Scientist: The target is a Knr4/Smi1-like domain-containing protein from Ligilactobacillus: MTAESIISMLKEISDNGNKKYPVTDFGGVFNFRITFFDKIPNDVANKLIELNLPDEVIELLRYTNGLNLFEDEFKGMELGGPVCKIYSGQEILQRYQESIDKDLIPILLFRDYGEMCINIRNYKQKKDYLTYPGMEMDKCFKCTFLKWLEMFIVANGNAFWEWNF

The starting minibinder is: SEMEELADEMEEVAEQVFEEQPYGGKYSKEYYESVKDVLSEEYEKTDDPEEREEYEEELKQKIPYLKALLKELRRRRRR

Co-folded model of the target and the binder:
């Protein structure tokens, strides 16, 4: 799917973020929210381009500068925060500036596991570049970012790469 | 209190879910701790019995769901 089609689908199921939507999972139903943001400012997008971030990441941010997926809440109170937080362009730049390993650019946080990063060296060499969230930072998915995101949404926010079904 | 008993029960079941799936996401230990802590704290801040019942029901409804999830995770793991 494209960034446009993914965001359009998420907005449709969540009434542009205004309604909880049911997510069926093992033994029950979660009622989750999605938080969308305004599009990335052009100057921030240009800085990400200068870092050689994959086009798919930047294109998502052109529709929403950050994205909070699978949020639980009750009476306006967040319960545990989002299962997955895709960073804004500004957050990506800040985390990159503070990082020790400049080949790894964090782009999202998967709750309790850790950050997913873009391996820029791999990306430039046309190798698998999307790191697994958590403790094994040198292991990469065989898919690109938007494909991973599609699979994660279809998996209802589950860590589909860790489950042995 | 009933709320305290519900919070203890949720923590016990959540620990068992975490043992079956030790990594985060929807079933993360952080999530269950937040649910328990946030709802318990808001429960203690109010004297309104209707609001107290709502907090109890919100916590209570998540416990059977977690138990069903735990059962399913154990069933799949043993196959």

Every structure and binding outcome here is a computed prediction, not a measurement.

Are the binder edits Y23→W, G24→Y, S28→Y and K62→H together neutral for binding?

Colleague: No, they are predicted to be very detrimental. Binder Y23 lies against target Y113, loop residue G24 grazes that region, S28 hydrogen-bonds to target R111 and D112, and K62 pairs with target D72. The variant has no reliable placement. Larger rings may crowd the site, but no single edit can be blamed.

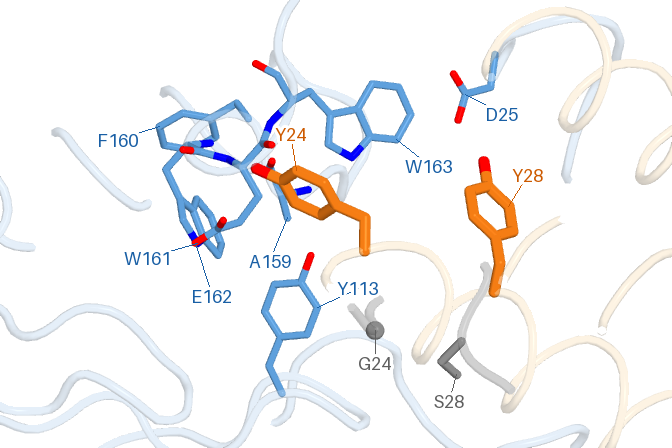
G24→Y and S28→Y overlaid on the earlier pose near target D25, Y113 and W163, with old side chains gray, new ones orange and target residues blue. Throughout, dashed lines are the polar contacts of just the one model drawn; a bond that most other predictions lack is treated as absent in the text.

Scientist: Weaker or stronger: the binder with E30→S?

Colleague: Stronger in the prediction, so it becomes the working design. The glutamate, in the second helix, sits near the like charge of target D112. Serine keeps the backbone hydrogen bond to D112 and adds another, probably turning repulsion into attraction.

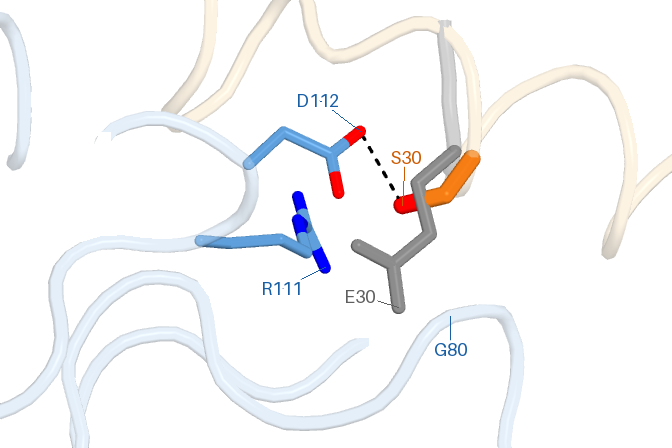
E30→S beside target G80, R111 and D112.

Scientist: Does Y31→D tend to improve or spoil binding?

Colleague: It is predicted to spoil it badly. The tyrosine hydrogen-bonds to target D72 and rests against target L79 and R111. With aspartate, the model finds no dependable arrangement, plausibly because the ring is gone and a negative charge approaches D72.

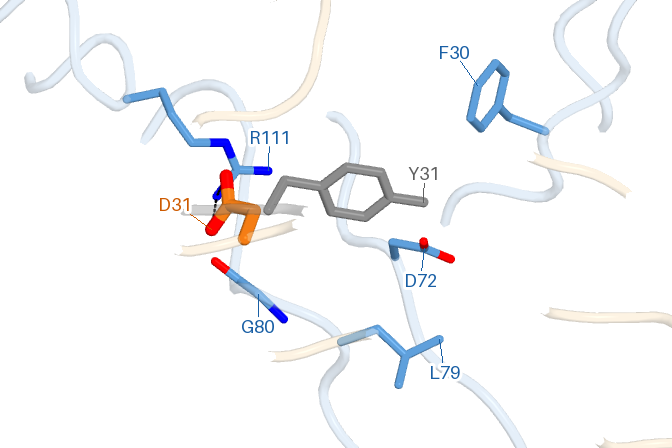
Y31→D with target D72, L79 and R111.

Scientist: Is the combination of G24→A, S34→Q and Y65→K neutral?

Colleague: No, it is computed to be detrimental. A24, like the glycine, makes little contact. Q34 touches target G80 but loses serine's hydrogen bond to its backbone. K65 still bonds to the target V29 backbone but gives up tyrosine's packing against G28 and V29. Binder G25 also loses its bonds to target R111, so the cause could be shared.

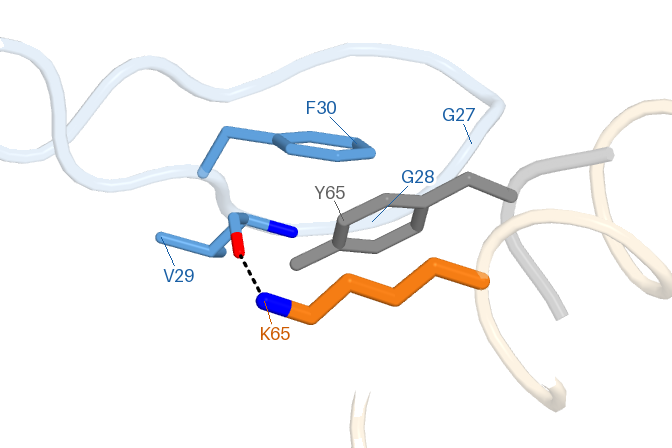
Y65→K beside target G27, G28, V29 and F30.

Scientist: Weaker or stronger with K26→S, Q61→L, P64→R and E72→Q?

Colleague: Stronger, as modelled, and all four enter the working design. The pose shifts. S26 gives up lysine's contacts, including a salt bridge to target D25. In the third helix, positions 61 and 64 become engaged: L61 nestles against target F26, G28 and F30, and R64 hydrogen-bonds to the backbone of target F26 and G27. Binder position 72 leaves F26 to bond with target Y113 and touch E162. Leucine suits that aromatic patch, though the credit belongs to the group.

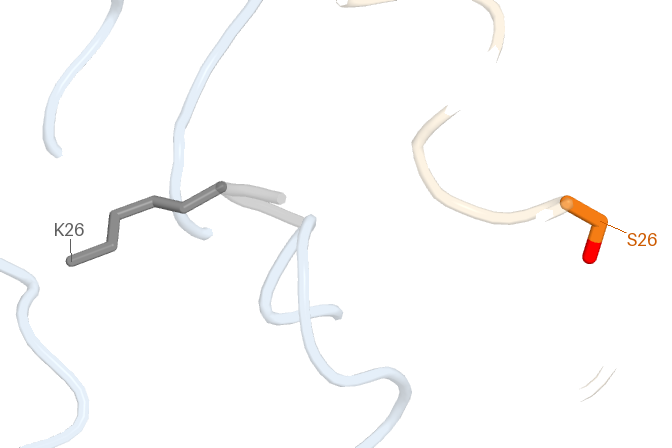
K26→S, with the old binder overlaid on the new pose and no target residue close enough to draw.

Scientist: Do Q21→N, Y32→E and R75→S improve or spoil binding?

Colleague: They spoil it in the prediction. N21 keeps the bond to the target D112 backbone, and position 75 has no lasting contact either way. Binder Y32 hydrogen-bonds to and leans on D112, whereas glutamate does neither. That loss is the likeliest cause, perhaps with charge repulsion.

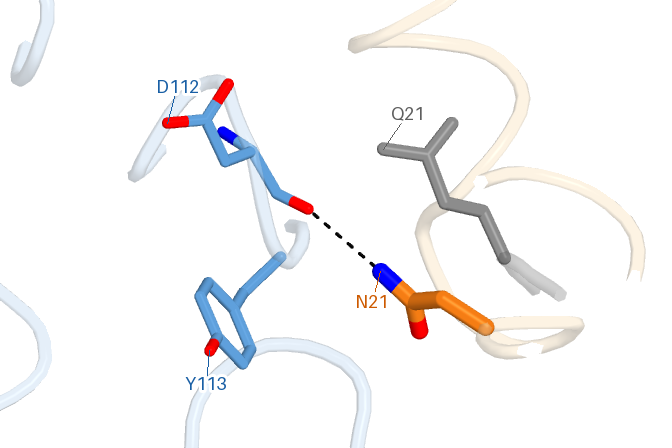
Q21→N near target D112 and Y113.

Scientist: Are S28→P, S34→K and Q72→L neutral together?

Colleague: No, the predicted loss is large. P28 still touches target R111, and K34 gains contact with target G80. However, L72 cannot make glutamine's hydrogen bond to target Y113 and only brushes E162. Binder L61 and R64 also lose contact with target F26, suggesting a disturbance beyond the edited positions.

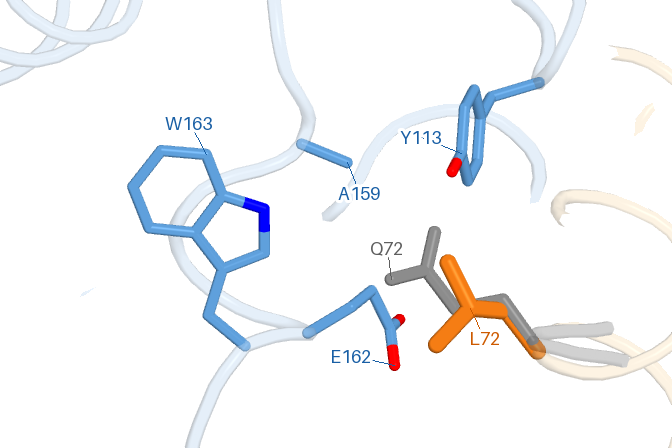
Q72→L with target Y113, E162 and W163.

Scientist: Weaker or stronger with G24→A, E58→A and K62→Y?

Colleague: Predicted stronger, and these join the working design. A24 fits against target D112 and Y113, where glycine has no stable contact. A58 keeps touching target F74 while removing a negative charge near target D72. Y62 exchanges lysine's salt bridge with D72 for a hydrogen bond, and its ring meets target F30 and L79. Tyrosine seems suited to this mix of polar and greasy neighbours.

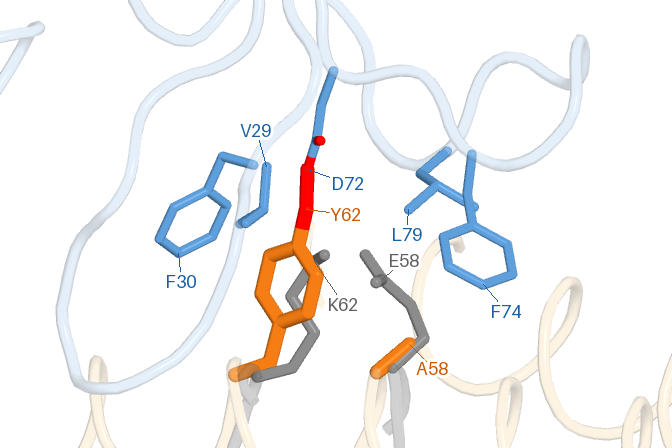
K62→Y and E58→A with target F30, D72, F74 and L79.

Scientist: Do Y23→K, Y31→F, Y32→F and Q72→I help or hurt?

Colleague: They hurt severely in the model. In the working design, Y23 covers target P133 and G134, and Q72 touches target E162. Y31 hydrogen-bonds to target D72 and R111, and Y32 to R111 and D112. The variant cannot be placed with confidence. Phenylalanine keeps each ring but lacks the hydroxyl, which may matter among these charged groups.

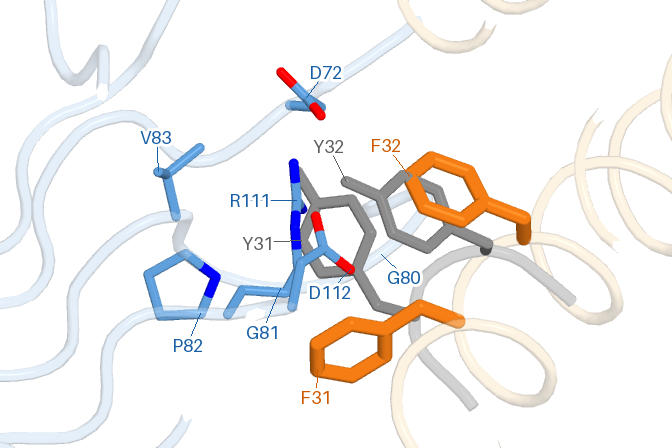
Y31→F and Y32→F near target D72, R111 and D112.

Scientist: Is the set A24→G, L61→K, Y62→K and R64→G neutral?

Colleague: No, it is expected to be highly detrimental. G24 loses alanine's snug contact with target D112 and Y113. K61 bonds to the target V29 backbone but leaves F26 and G28. K62 restores the salt bridge to target D72 at the cost of packing on F30 and L79, and G64 drops the bond to the F26 backbone. The new polar contacts apparently cannot offset these losses.

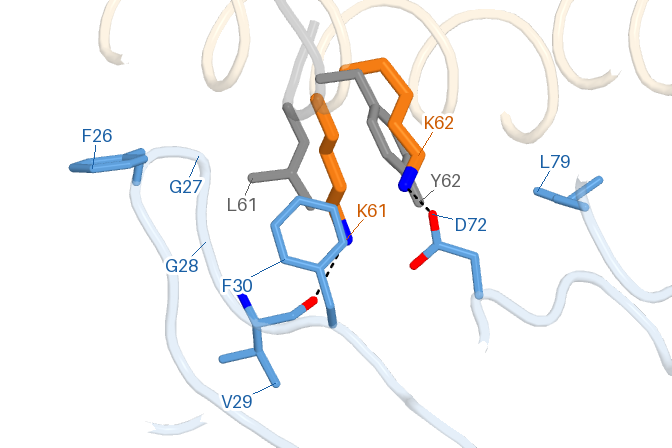
L61→K and Y62→K with target F26, F30, D72 and L79.

Scientist: Weaker or stronger with Y31→L, A58→Y, R64→V and Y65→I?

Colleague: Much weaker, by prediction. Leucine, valine and isoleucine cannot make side-chain hydrogen bonds, and the residues they replace bond to target D72, R111, D112 and the F26 backbone. Y58 also adds bulk where alanine meets target F74. No trustworthy complex emerges, so these explanations remain guesses.

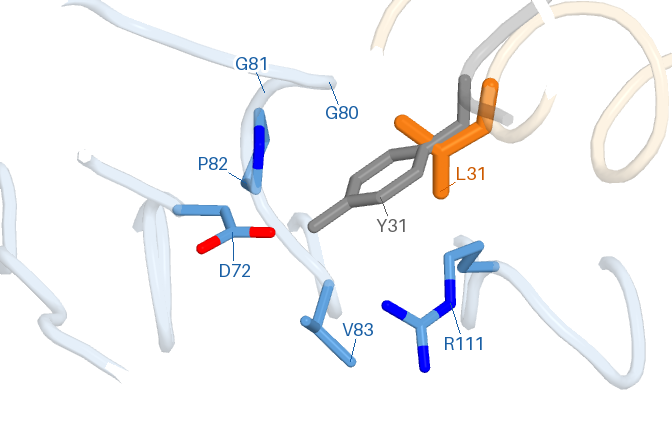
Y31→L overlaid on the earlier pose near target D72, G81, V83 and R111.

Scientist: Does Y65→K alone improve or spoil binding?

Colleague: It is predicted to spoil it. In the current pose, Y65 lies against target F26 and hydrogen-bonds to R111 and D112. Lysine keeps F26 and reaches target F30, but loses both bonds and brings a positive charge near R111. A neutral polar ring seems to suit that pair of opposite charges better.

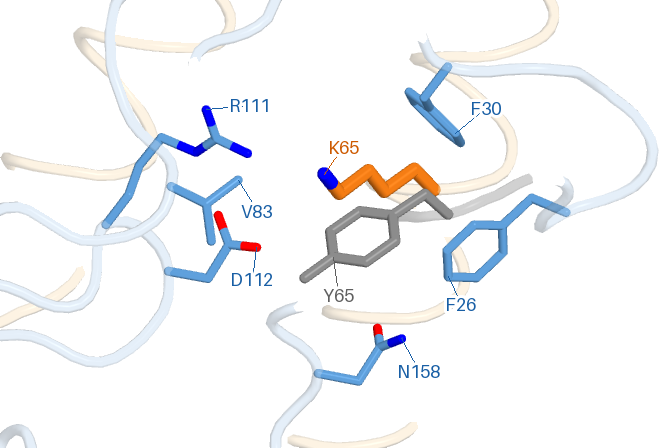
Y65→K with target F26, F30, R111 and D112.

Scientist: Are L39→D, L69→F and Q72→E neutral?

Colleague: No, the computed effect is strongly detrimental. Binder L39 sits against target F74 and L79, L69 against D112 and Y113, and Q72 against E162. The variant's position is uncertain. Aspartate on a greasy patch, a bulkier ring at 69 and an acid beside E162 could each contribute.

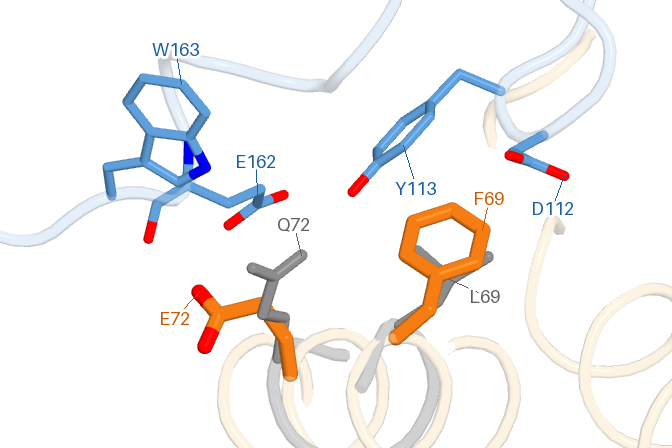
L69→F and Q72→E overlaid on the earlier pose near target D112, Y113 and E162.

Scientist: Weaker or stronger with Y27→D, Y31→H and R64→F?

Colleague: Far weaker in the model. D27 still touches target L109 but loses tyrosine's contact with R111 and its bond to the P82 backbone. H31 preserves the hydrogen bonds to target D72 and R111, though it no longer packs against G81 and V83. F64 loses the bond to the target F26 backbone. Keeping the polar contacts at 31 evidently does not rescue this combination.

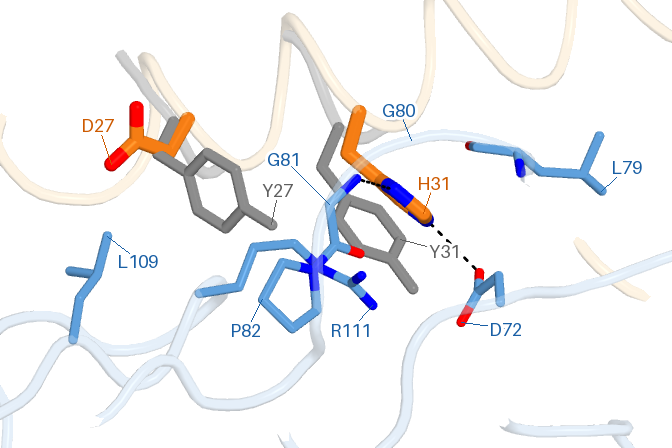
Y31→H and Y27→D with target D72, P82, L109 and R111.

Scientist: Does A24→G by itself help or hurt?

Colleague: It is predicted to hurt greatly. Alanine rests on target D112 and Y113, while glycine only skims R111. Nearby, binder Q21 loses target Y113 and Y23 loses target P133. The methyl group may both fill a gap and steady the loop. Alanine also appears in an earlier unsuccessful combination, before the pose shifts, so its value may depend on context.

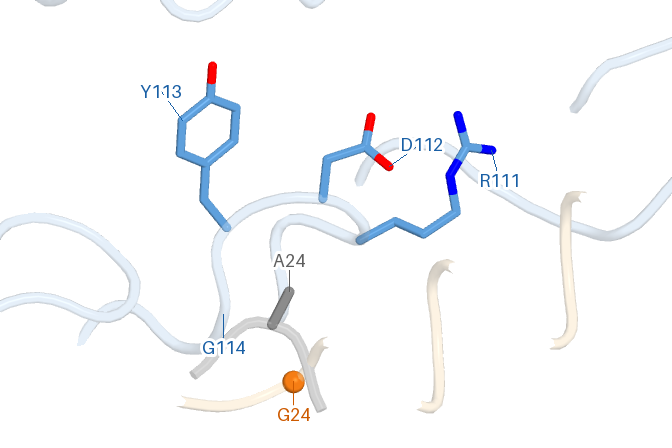
A24→G beside target R111, D112 and Y113.

Scientist: Are Y23→K, S28→A, Y31→F and R64→P neutral together?

Colleague: No, they are modelled as very detrimental. They replace the ring lying on target P133 and G134, along with three residues that hydrogen-bond to the target: S28 to the R111 backbone, Y31 to D72 and R111, and R64 to the F26 backbone. No convincing docking remains, and the effects cannot be separated.

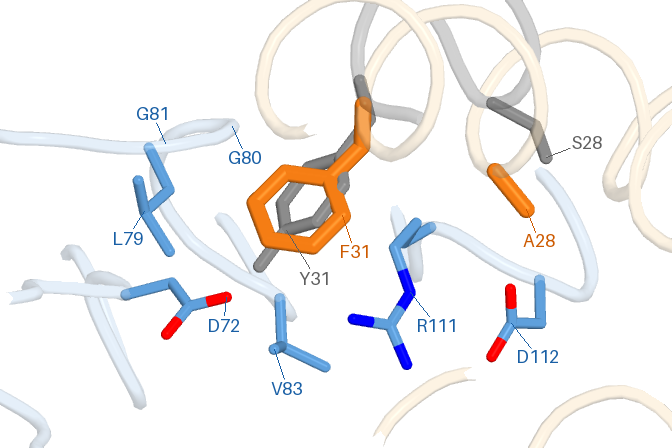
Y31→F and S28→A overlaid on the earlier pose near target D72, R111 and D112.

Scientist: Weaker or stronger with just Y32→F?

Colleague: Predicted much weaker. Y32 leans on target R111 and hydrogen-bonds to both R111 and D112. Removing only its hydroxyl leaves the model unable to settle on a complex, suggesting those bonds are central. That could also account for the earlier four-edit result containing Y32→F.

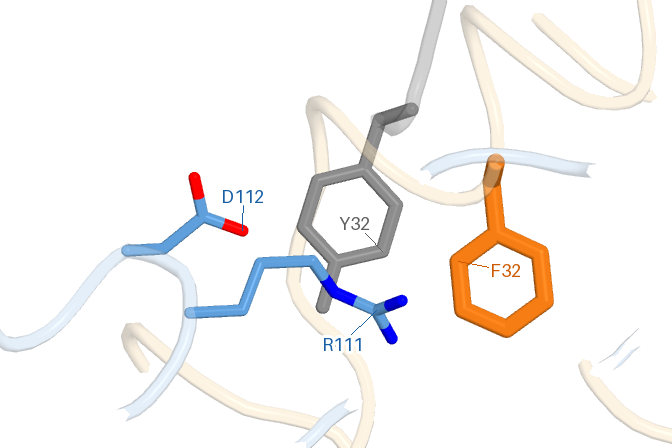
Y32→F beside target R111 and D112.

Scientist: Which design is best overall, and what does this target want?

Colleague: The working design, carrying G24→A, K26→S, E30→S, E58→A, Q61→L, K62→Y, P64→R and E72→Q, is predicted to bind far better than the start, with a confident interface: SEMEELADEMEEVAEQVFEEQPYAGSYSKSYYESVKDVLSEEYEKTDDPEEREEYEEALKLYIRYLKALLKQLRRRRRR

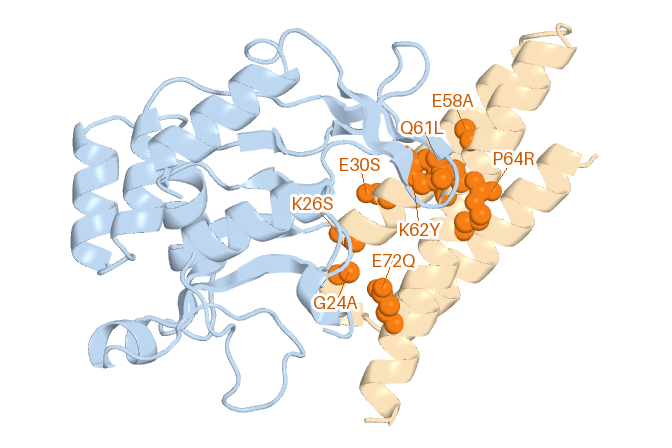
The final complex, with the target pale blue, the binder pale orange and side chains that differ from the start as orange spheres.

The predictions favor tyrosines at binder positions 31, 32 and 65, combining packing with hydrogen bonds around target D72, R111 and D112. They favor alanine over glycine at 24 and serine over glutamate at 30. Evidence from combined edits also supports Y62 bridging target D72 and F30, L61 and L39 on the greasy patches at target F26 and F74, R64 reaching the F26 backbone, and an uncharged Q72 beside target E162. They disfavor acids near target D72 or D112, lysine near target R111, and removing the hydroxyl from binder Y32.